A proline exposed on a β-strand, with a threonine, valines and lysines around it, marked the site where a nanobody was modelled against a thioesterase domain-containing protein from Bacteroidales. Nothing was measured in a laboratory: the structures and the effects of all mutations were computed.

The target sequence, possibly one domain of the protein, was: MEIKPETFKATLPVQIRFNDIDALGHINNNVYFSFFDLGKTNYFEVIKPASVSWIEGMIVLAHIDVDFFSPIYYKEKIVVDTKITKLGDKSGVFLQQIRSVKNDEVKCRCESVFVTYDADTQSSMRIPDVWRSVISKYEGVEL

The starting nanobody was: DVQLQASGGGSVQAGGSLRLSCVASQNIDSFLSMGWYRQVPGSQRERVALIFEGSTYYAGSVEGRFTISRDNAKNSIYLQMNNLKPEDSAVYYCRAQKNGIYWGQGTQVTVSS

Modelled complex:
């Protein structure tokens, strides 16, 4: 299978736990989503300027699309790579992957749509201008 | 923000040795990874050696001949290249990852047969 090359700046090592493993020695499917969530949290922490407060918990996922390329085994050293590829008015797109450190093999790739959400009004909200600027600067493209 | 200075390249006959050095502008203790990449004109950069979470990883073509090492006190990594072959000729780049990816200037390695 040919996997489209992608360049990522934000990378988070993740720890596979013994209880994450099924009877065949592979990580359980639900654990992948846990790792992707950690990658999103890490992404915002990495790009956050000291003078800007993130609205943590203000993102809800509207869509997730995942491709599984090869199984992940207990002893593998893996990372989650995360970037934002698109920003709309109230939404954006994460592209993420789980990658083996040994050979840079991409094990799994995830594209997800997020919506910025205002918990006080219980409705979607515009992506704050400062966050749009921070994300675009980090990714090095106008989004 | 992070600046990397690579040095130690040169010309050597096949079978010879070279040692590359890369000095970071800041403390490397907190870096996620550091490593060496190389590029031949017309090709993409390829990973040669990596230090990640205290472990080292090598491309198959250099395993057993090259050794990556780290000296935190000098904010440096090194690549000891032994038994050099003409196919090792390339521009070698130091790479670090922290909150982003940073590259050093290349240093040319030329191995003549």
């Amino acid at each position: 299978m040919e996997i489209k090359p992608e360049t990522f700046k934000a990378t988070l090592p993740v720890q596979i736990r013994f209880n994450d493993i099924d009877a065949l020695g592979h990580i359980n499917n639900n654990v992948y989503f846990s790792f992707f969530d950690l990658g999103k949290t890490n992404y915002f922490e990495v790009i956050k300027p000291a003078s800007v407060s993130w609205i943590e918990g203000m993102i809800v996922l509207a869509h997730i699309d995942v491709d599984f390329f090869s199984p992940i085994y207990y002893k593998e050293k893996i990372v989650v790579d995360t970037k934002i590829t698109k920003l709309g008015d109230k939404s954006g797109v994460f592209l993420q992957q789980i990658r083996s450190v040994k050979n840079d093999e991409v094990k799994c790739r995830c594209e997800s749509v997020f919506v910025t959400y205002d918990a006080d009004t219980q409705s979607s909200m515009r992506i704050p201008d400062v966050w749009r600027s921070v994300i675009s600067k980090y990714e090095g493209v106008e989004l | 923000d992070v600046q990397l200075q690579a040095s130690g390249g040169g010309s050597v006959q096949a079978g010879g040795s070279l040692r590359l050095s890369c000095v970071a502008s800041q403390n490397i203790d907190s870096f996620l990874s550091m490593g060496w990449y190389r590029q031949v004109p017309g090709s993409q950069r390829e990973r040669v050696a990596l230090i990640f979470e205290g472990s080292t990883y090598y491309a198959g073509s250099v395993e057993g001949r090259f050794t990556i090492s780290r000296d935190n006190a000098k904010n440096s990594i090194y690549l000891q290249m032994n038994n050099l072959k003409p196919e090792d000729s390339a521009v070698y780049y130091c790479r670090a990852q922290k909150n982003g990816i940073y590259w050093g200037q290349g240093t040319q390695v030329t191995v003549s047969s």

Numbering runs sequentially along each chain and follows no antibody scheme. The proline, target P13, lay against binder L32 of CDR1 and F52 and E53 of CDR2. Binder Y57 and the framework residue R47 met the target loop from V101 to D104, while CDR3 reached target K9, T11, V46 and Y138. This design served as the first running best.

The first variant combined L to N at position 32 with F to I at position 52, and was predicted to bind far more weakly. Binder L32 had rested on target T11 and P13, and F52 on P13, K77, V79 and V101. No reliable pose emerged, plausibly because an amide and a smaller branched side chain covered this largely nonpolar patch poorly.

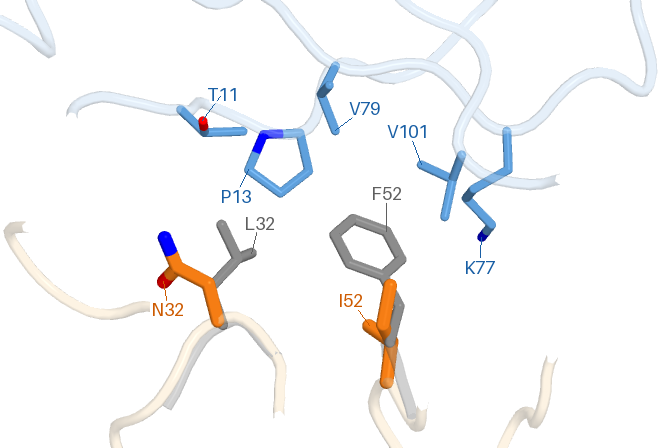
The mutations at binder positions 32 and 52 are laid onto the earlier pose, with old side chains gray, new ones orange, and target T11, P13, K77, V79 and V101 blue. Throughout, dashed lines are the polar contacts of just the one model drawn; some don't hold up in repeat predictions, and the text doesn't count them.

With L to H at position 50, F to L at position 52 and N to T at position 99, computed binding went down sharply. Binder L50 had only grazed target V101, whereas N99 had touched V46 and hydrogen-bonded to Y138 through its backbone. The complex became uncertain, and loss of the F52 ring was only one possible cause.

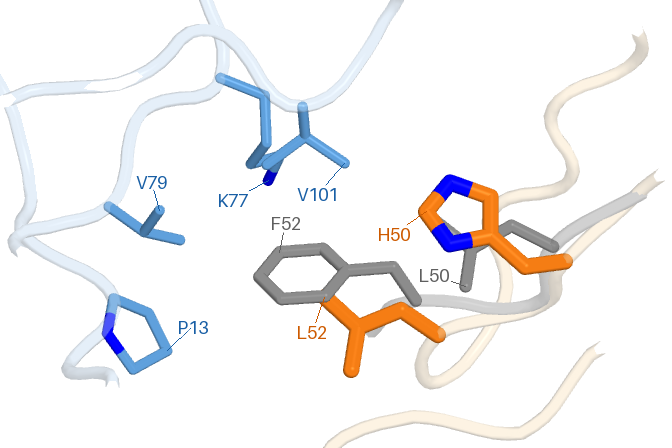
Binder H50 and L52, overlaid on the earlier pose, appear with target P13, K77, V79 and V101.

F to N at position 52 with G to D at position 100 had a strongly negative predicted effect. Binder G100 had merely brushed target K9 and Y138. The variant could not be placed with confidence, perhaps because a small polar amide was a poor substitute for a ring lying among proline and valines.

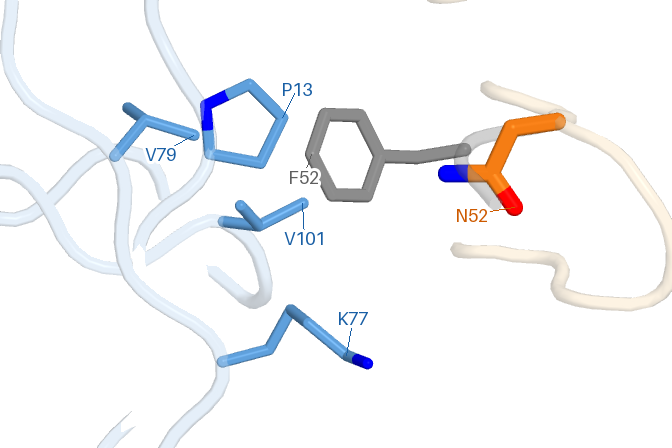
F to N at binder position 52 is set on the earlier pose beside target P13, K77, V79 and V101.

A variant carrying E to Y at position 53 and Y to N at position 57 was expected to be a much weaker binder. It gave up both the carboxylate that paired with target K77 and the ring that covered V101 and K102. Either loss could have mattered, and no dependable pose showed what replaced them.

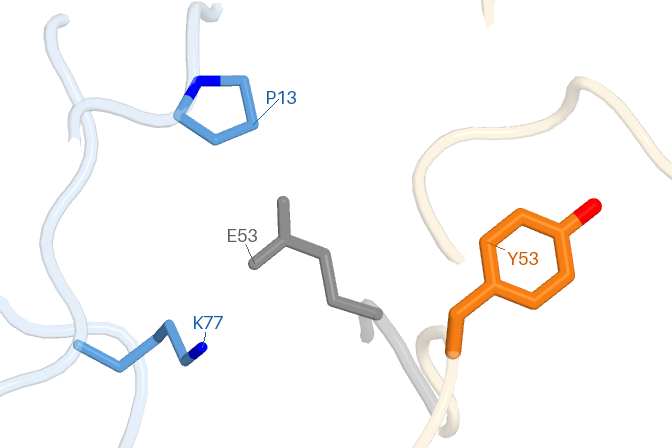
E to Y at binder position 53 is superimposed on the earlier pose near target P13 and K77.

Predicted binding was greatly reduced by F to Y at position 52 together with G to E at position 100. Tyrosine kept the aromatic ring, but its hydroxyl may have been hard to accommodate near target V79 and V101. With the pose unresolved, the new glutamate in CDR3 remained an equally possible cause.

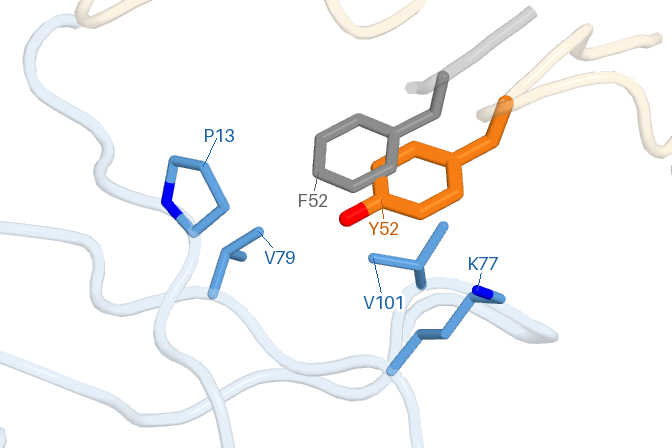
F to Y at binder position 52 is shown with target P13, K77, V79 and V101.

Q to H at position 97 and G to D at position 100 improved predicted binding, and this variant became the running best. Binder H97 kept the glutamine's hydrogen bond to the backbone of target K9, and lay against T11 where the glutamine had hydrogen-bonded to it. Binder D100 settled against K9 and formed a salt bridge with it, while I101 lost its contact with that lysine. Giving an exposed positive charge an acidic partner was a plausible source of the gain, although the two mutations were not tested separately.

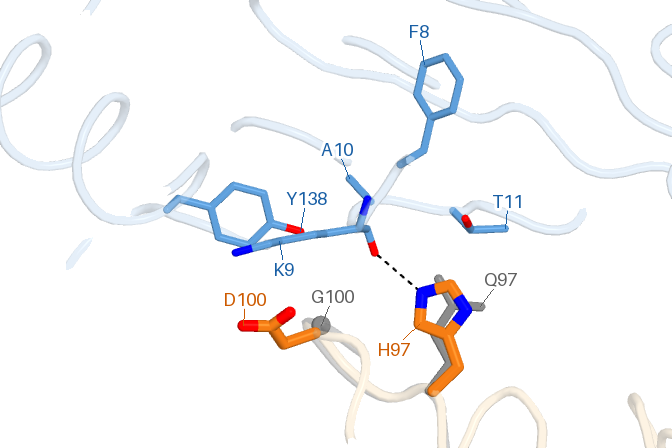
The mutations to H97 and D100 in the binder appear with target F8, K9, A10, T11 and Y138.

On this new background, L to Y at position 32, F to L at position 52 and N to E at position 99 sent computed binding far down. No trustworthy pose remained. Enlarging one side chain over target P13 while shrinking another may have spoiled the fit, and the glutamate put a charge where binder N99 had met nonpolar V46.

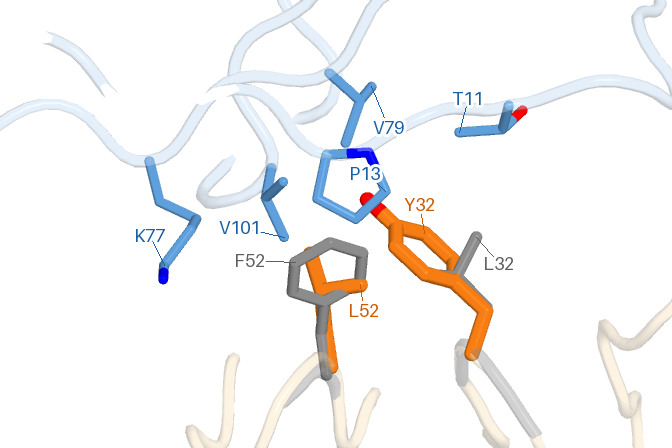
Binder Y32 and L52 are laid onto the earlier pose with target T11, P13, K77, V79 and V101.

The predicted effect of F to L at position 52, D to G at position 100 and I to K at position 101 was strongly negative. Both the ring over target P13 and the acid paired with K9 were removed. A lysine in place of binder I101, which had skimmed target T7 and F8, might also have repelled K9, but the pose was too uncertain to tell.

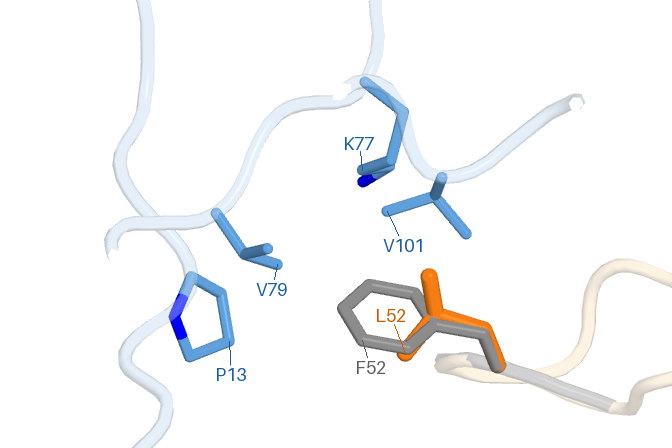
F to L at binder position 52 is overlaid on the earlier pose among target P13, K77, V79 and V101.

With L to I at position 32 and E to Q at position 53, the nanobody was predicted to bind much more weakly. Its pose moved, and neither new residue held a lasting contact with the target. Glutamine resembles glutamate in shape but has no charge, so losing the salt bridge to target K77 may have released CDR2.

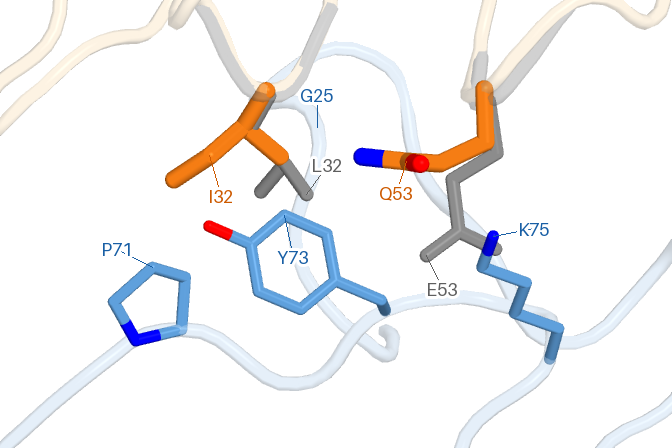
The mutations to I32 and Q53 are shown with the old binder laid onto the new pose, near target G25, P71, Y73 and K75.

Pairing L to I at position 32 with S to D at position 55 greatly reduced predicted binding. Binder I32 still covered target T11 and P13, D55 gained a salt bridge to K77, and H97 gained a hydrogen bond to T11, while E53 lost its contact with P13. These contacts did not explain so large a fall, though the neighbouring acids E53 and D55 may have competed for one lysine.

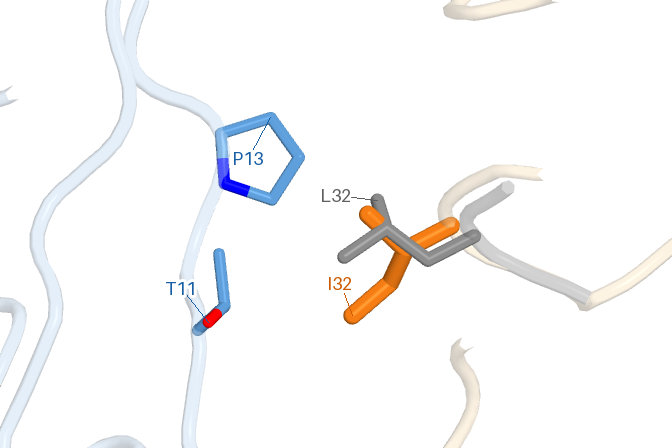
L to I at binder position 32 is shown against target T11 and P13.

E to Q at position 53 with T to A at position 56 gave what was expected to be a far weaker binder. Binder T56 had made no stable contact with the target, and the variant found no convincing pose. Target K77 had again lost its acidic partner, although the alanine could also have altered the loop.

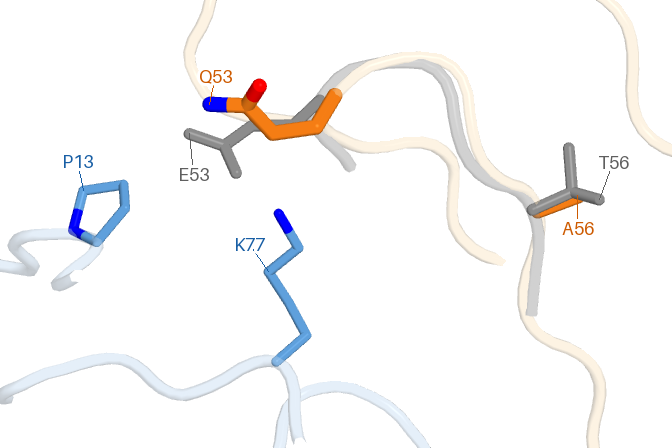
Binder Q53 and A56 are placed on the earlier pose beside target P13 and K77.

When F to L at position 31 accompanied E to Q at position 53 and T to A at position 56, computed binding again went far below the running best. Binder F31 had no persistent target contact, and replacing it did not restore a credible pose. The missing charge opposite target K77 remained a likely weakness.

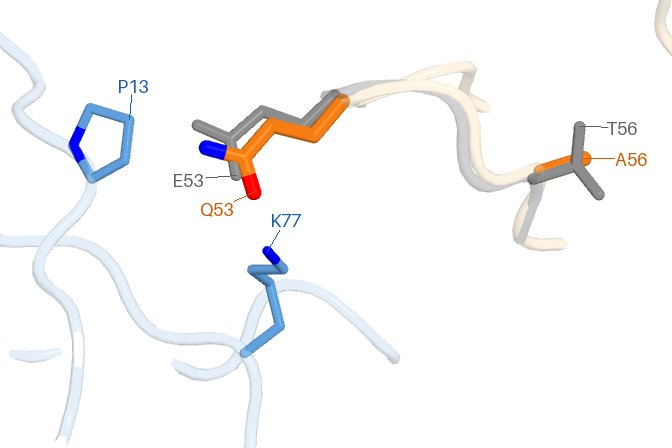
The mutations at binder positions 53 and 56 are superimposed on the earlier pose with target P13 and K77.

A variant with S to D at position 33, E to Q at position 53 and S to D at position 55 was predicted to bind more tightly, and all three mutations were carried forward. Binder Q53 only brushed target P13 and K77, but D55 took over the salt bridge to the lysine. This suggested that CDR2 was best served by a single acid near K77, since variants with neither or both had fared badly. Binder D33, like the serine before it, made no lasting contact, so its contribution was unknown.

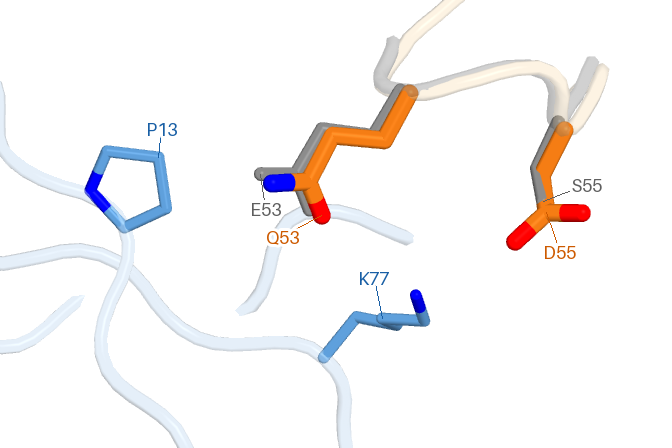
The mutations to Q53 and D55 in the binder appear beside target P13 and K77.

L to S at position 32 and D to T at position 55 had a large negative predicted effect. The small serine no longer reached target T11 and P13, and the threonine offered K77 a hydrogen bond in place of a salt bridge. Nonpolar cover and charge pairing were lost together, and either could have accounted for the fall.

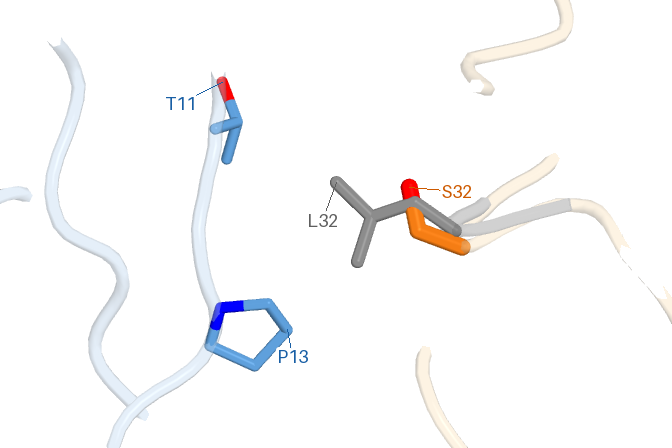
L to S at binder position 32 is shown with target T11 and P13.

After Q to Y at position 53 and N to I at position 99, predicted binding was sharply reduced. Isoleucine might have seemed a natural neighbour for target V46, but no reliable complex formed in the model. Its branching may have disturbed the backbone hydrogen bond to Y138, or the tyrosine may have crowded target P13 and K77.

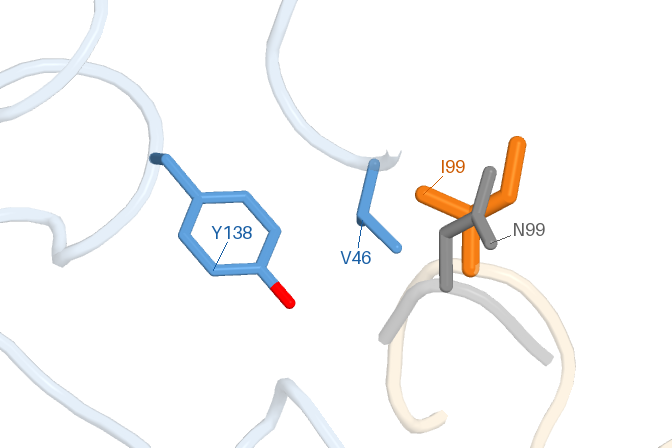
N to I at binder position 99 appears with target V46 and Y138.

Computed binding went down steeply with N to Q at position 99 and D to Y at position 100. The first mutation lengthened the side chain beside target V46, and the second exchanged the acidic partner of K9 for a bulky neutral ring. The outcome fitted a role for that salt bridge, though the uncertain pose could not confirm it.

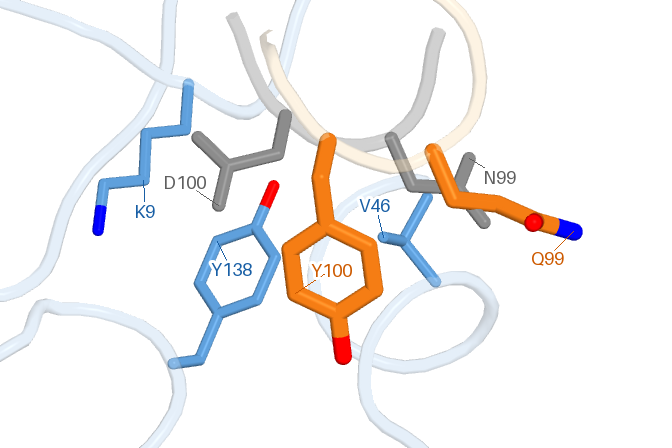
The mutations to Q99 and Y100 in the binder are shown with target K9, V46 and Y138.

L to I at position 32 with M to I at position 34 had a positive predicted effect, making this variant the running best. Binder I32 lay on target T11 and P13 as leucine had, position 34 still made no stable target contact, and N99 lost its contact with V46. The contacts did not explain the gain. Since I32 had also appeared in two much poorer variants, its value probably depended on its surroundings, or the benefit came from I34 acting within the nanobody.

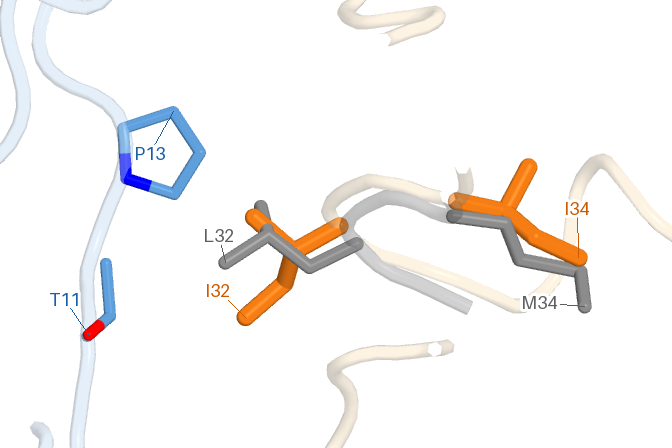
The mutations to I32 and I34 in the binder appear with target T11 and P13.

That variant was the best overall, with a confidently modelled interface, and was expected to be a far stronger binder than the starting nanobody. It differed from the start in carrying I32, D33, I34, Q53, D55, H97 and D100.

Its sequence was: DVQLQASGGGSVQAGGSLRLSCVASQNIDSFIDIGWYRQVPGSQRERVALIFQGDTYYAGSVEGRFTISRDNAKNSIYLQMNNLKPEDSAVYYCRAHKNDIYWGQGTQVTVSS

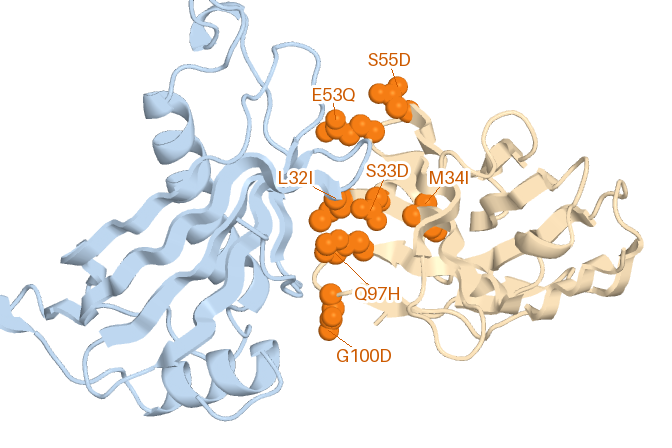
The whole final complex is shown with the target pale blue, the binder pale orange and the side chains that differ from the start as orange spheres.

The predictions favored a binder that covered target P13 with nonpolar side chains: leucine or isoleucine at position 32, and phenylalanine at position 52, which also reached K77, V79 and V101. Every variant that replaced F52 fared much worse, though each carried other mutations too. Beside this patch, the best designs kept binder Y57 against target V101 and K102, and R47 hydrogen-bonded to the backbone of those residues and paired with D104. In CDR3, the favored arrangement had H97 on target T11 and the K9 backbone, D100 paired with K9, and N99 offering its backbone to Y138.

Near target K77, the predictions favored one acid, either binder E53 or D55 alongside Q53, although the D55 salt bridge was not among the clear contacts of the final model. The choices to avoid, all inferred from combined mutations, were small polar residues or tyrosine at position 32, replacements for F52, Y57 or N99, removal of the acid at position 100, and acids at both or neither of positions 53 and 55.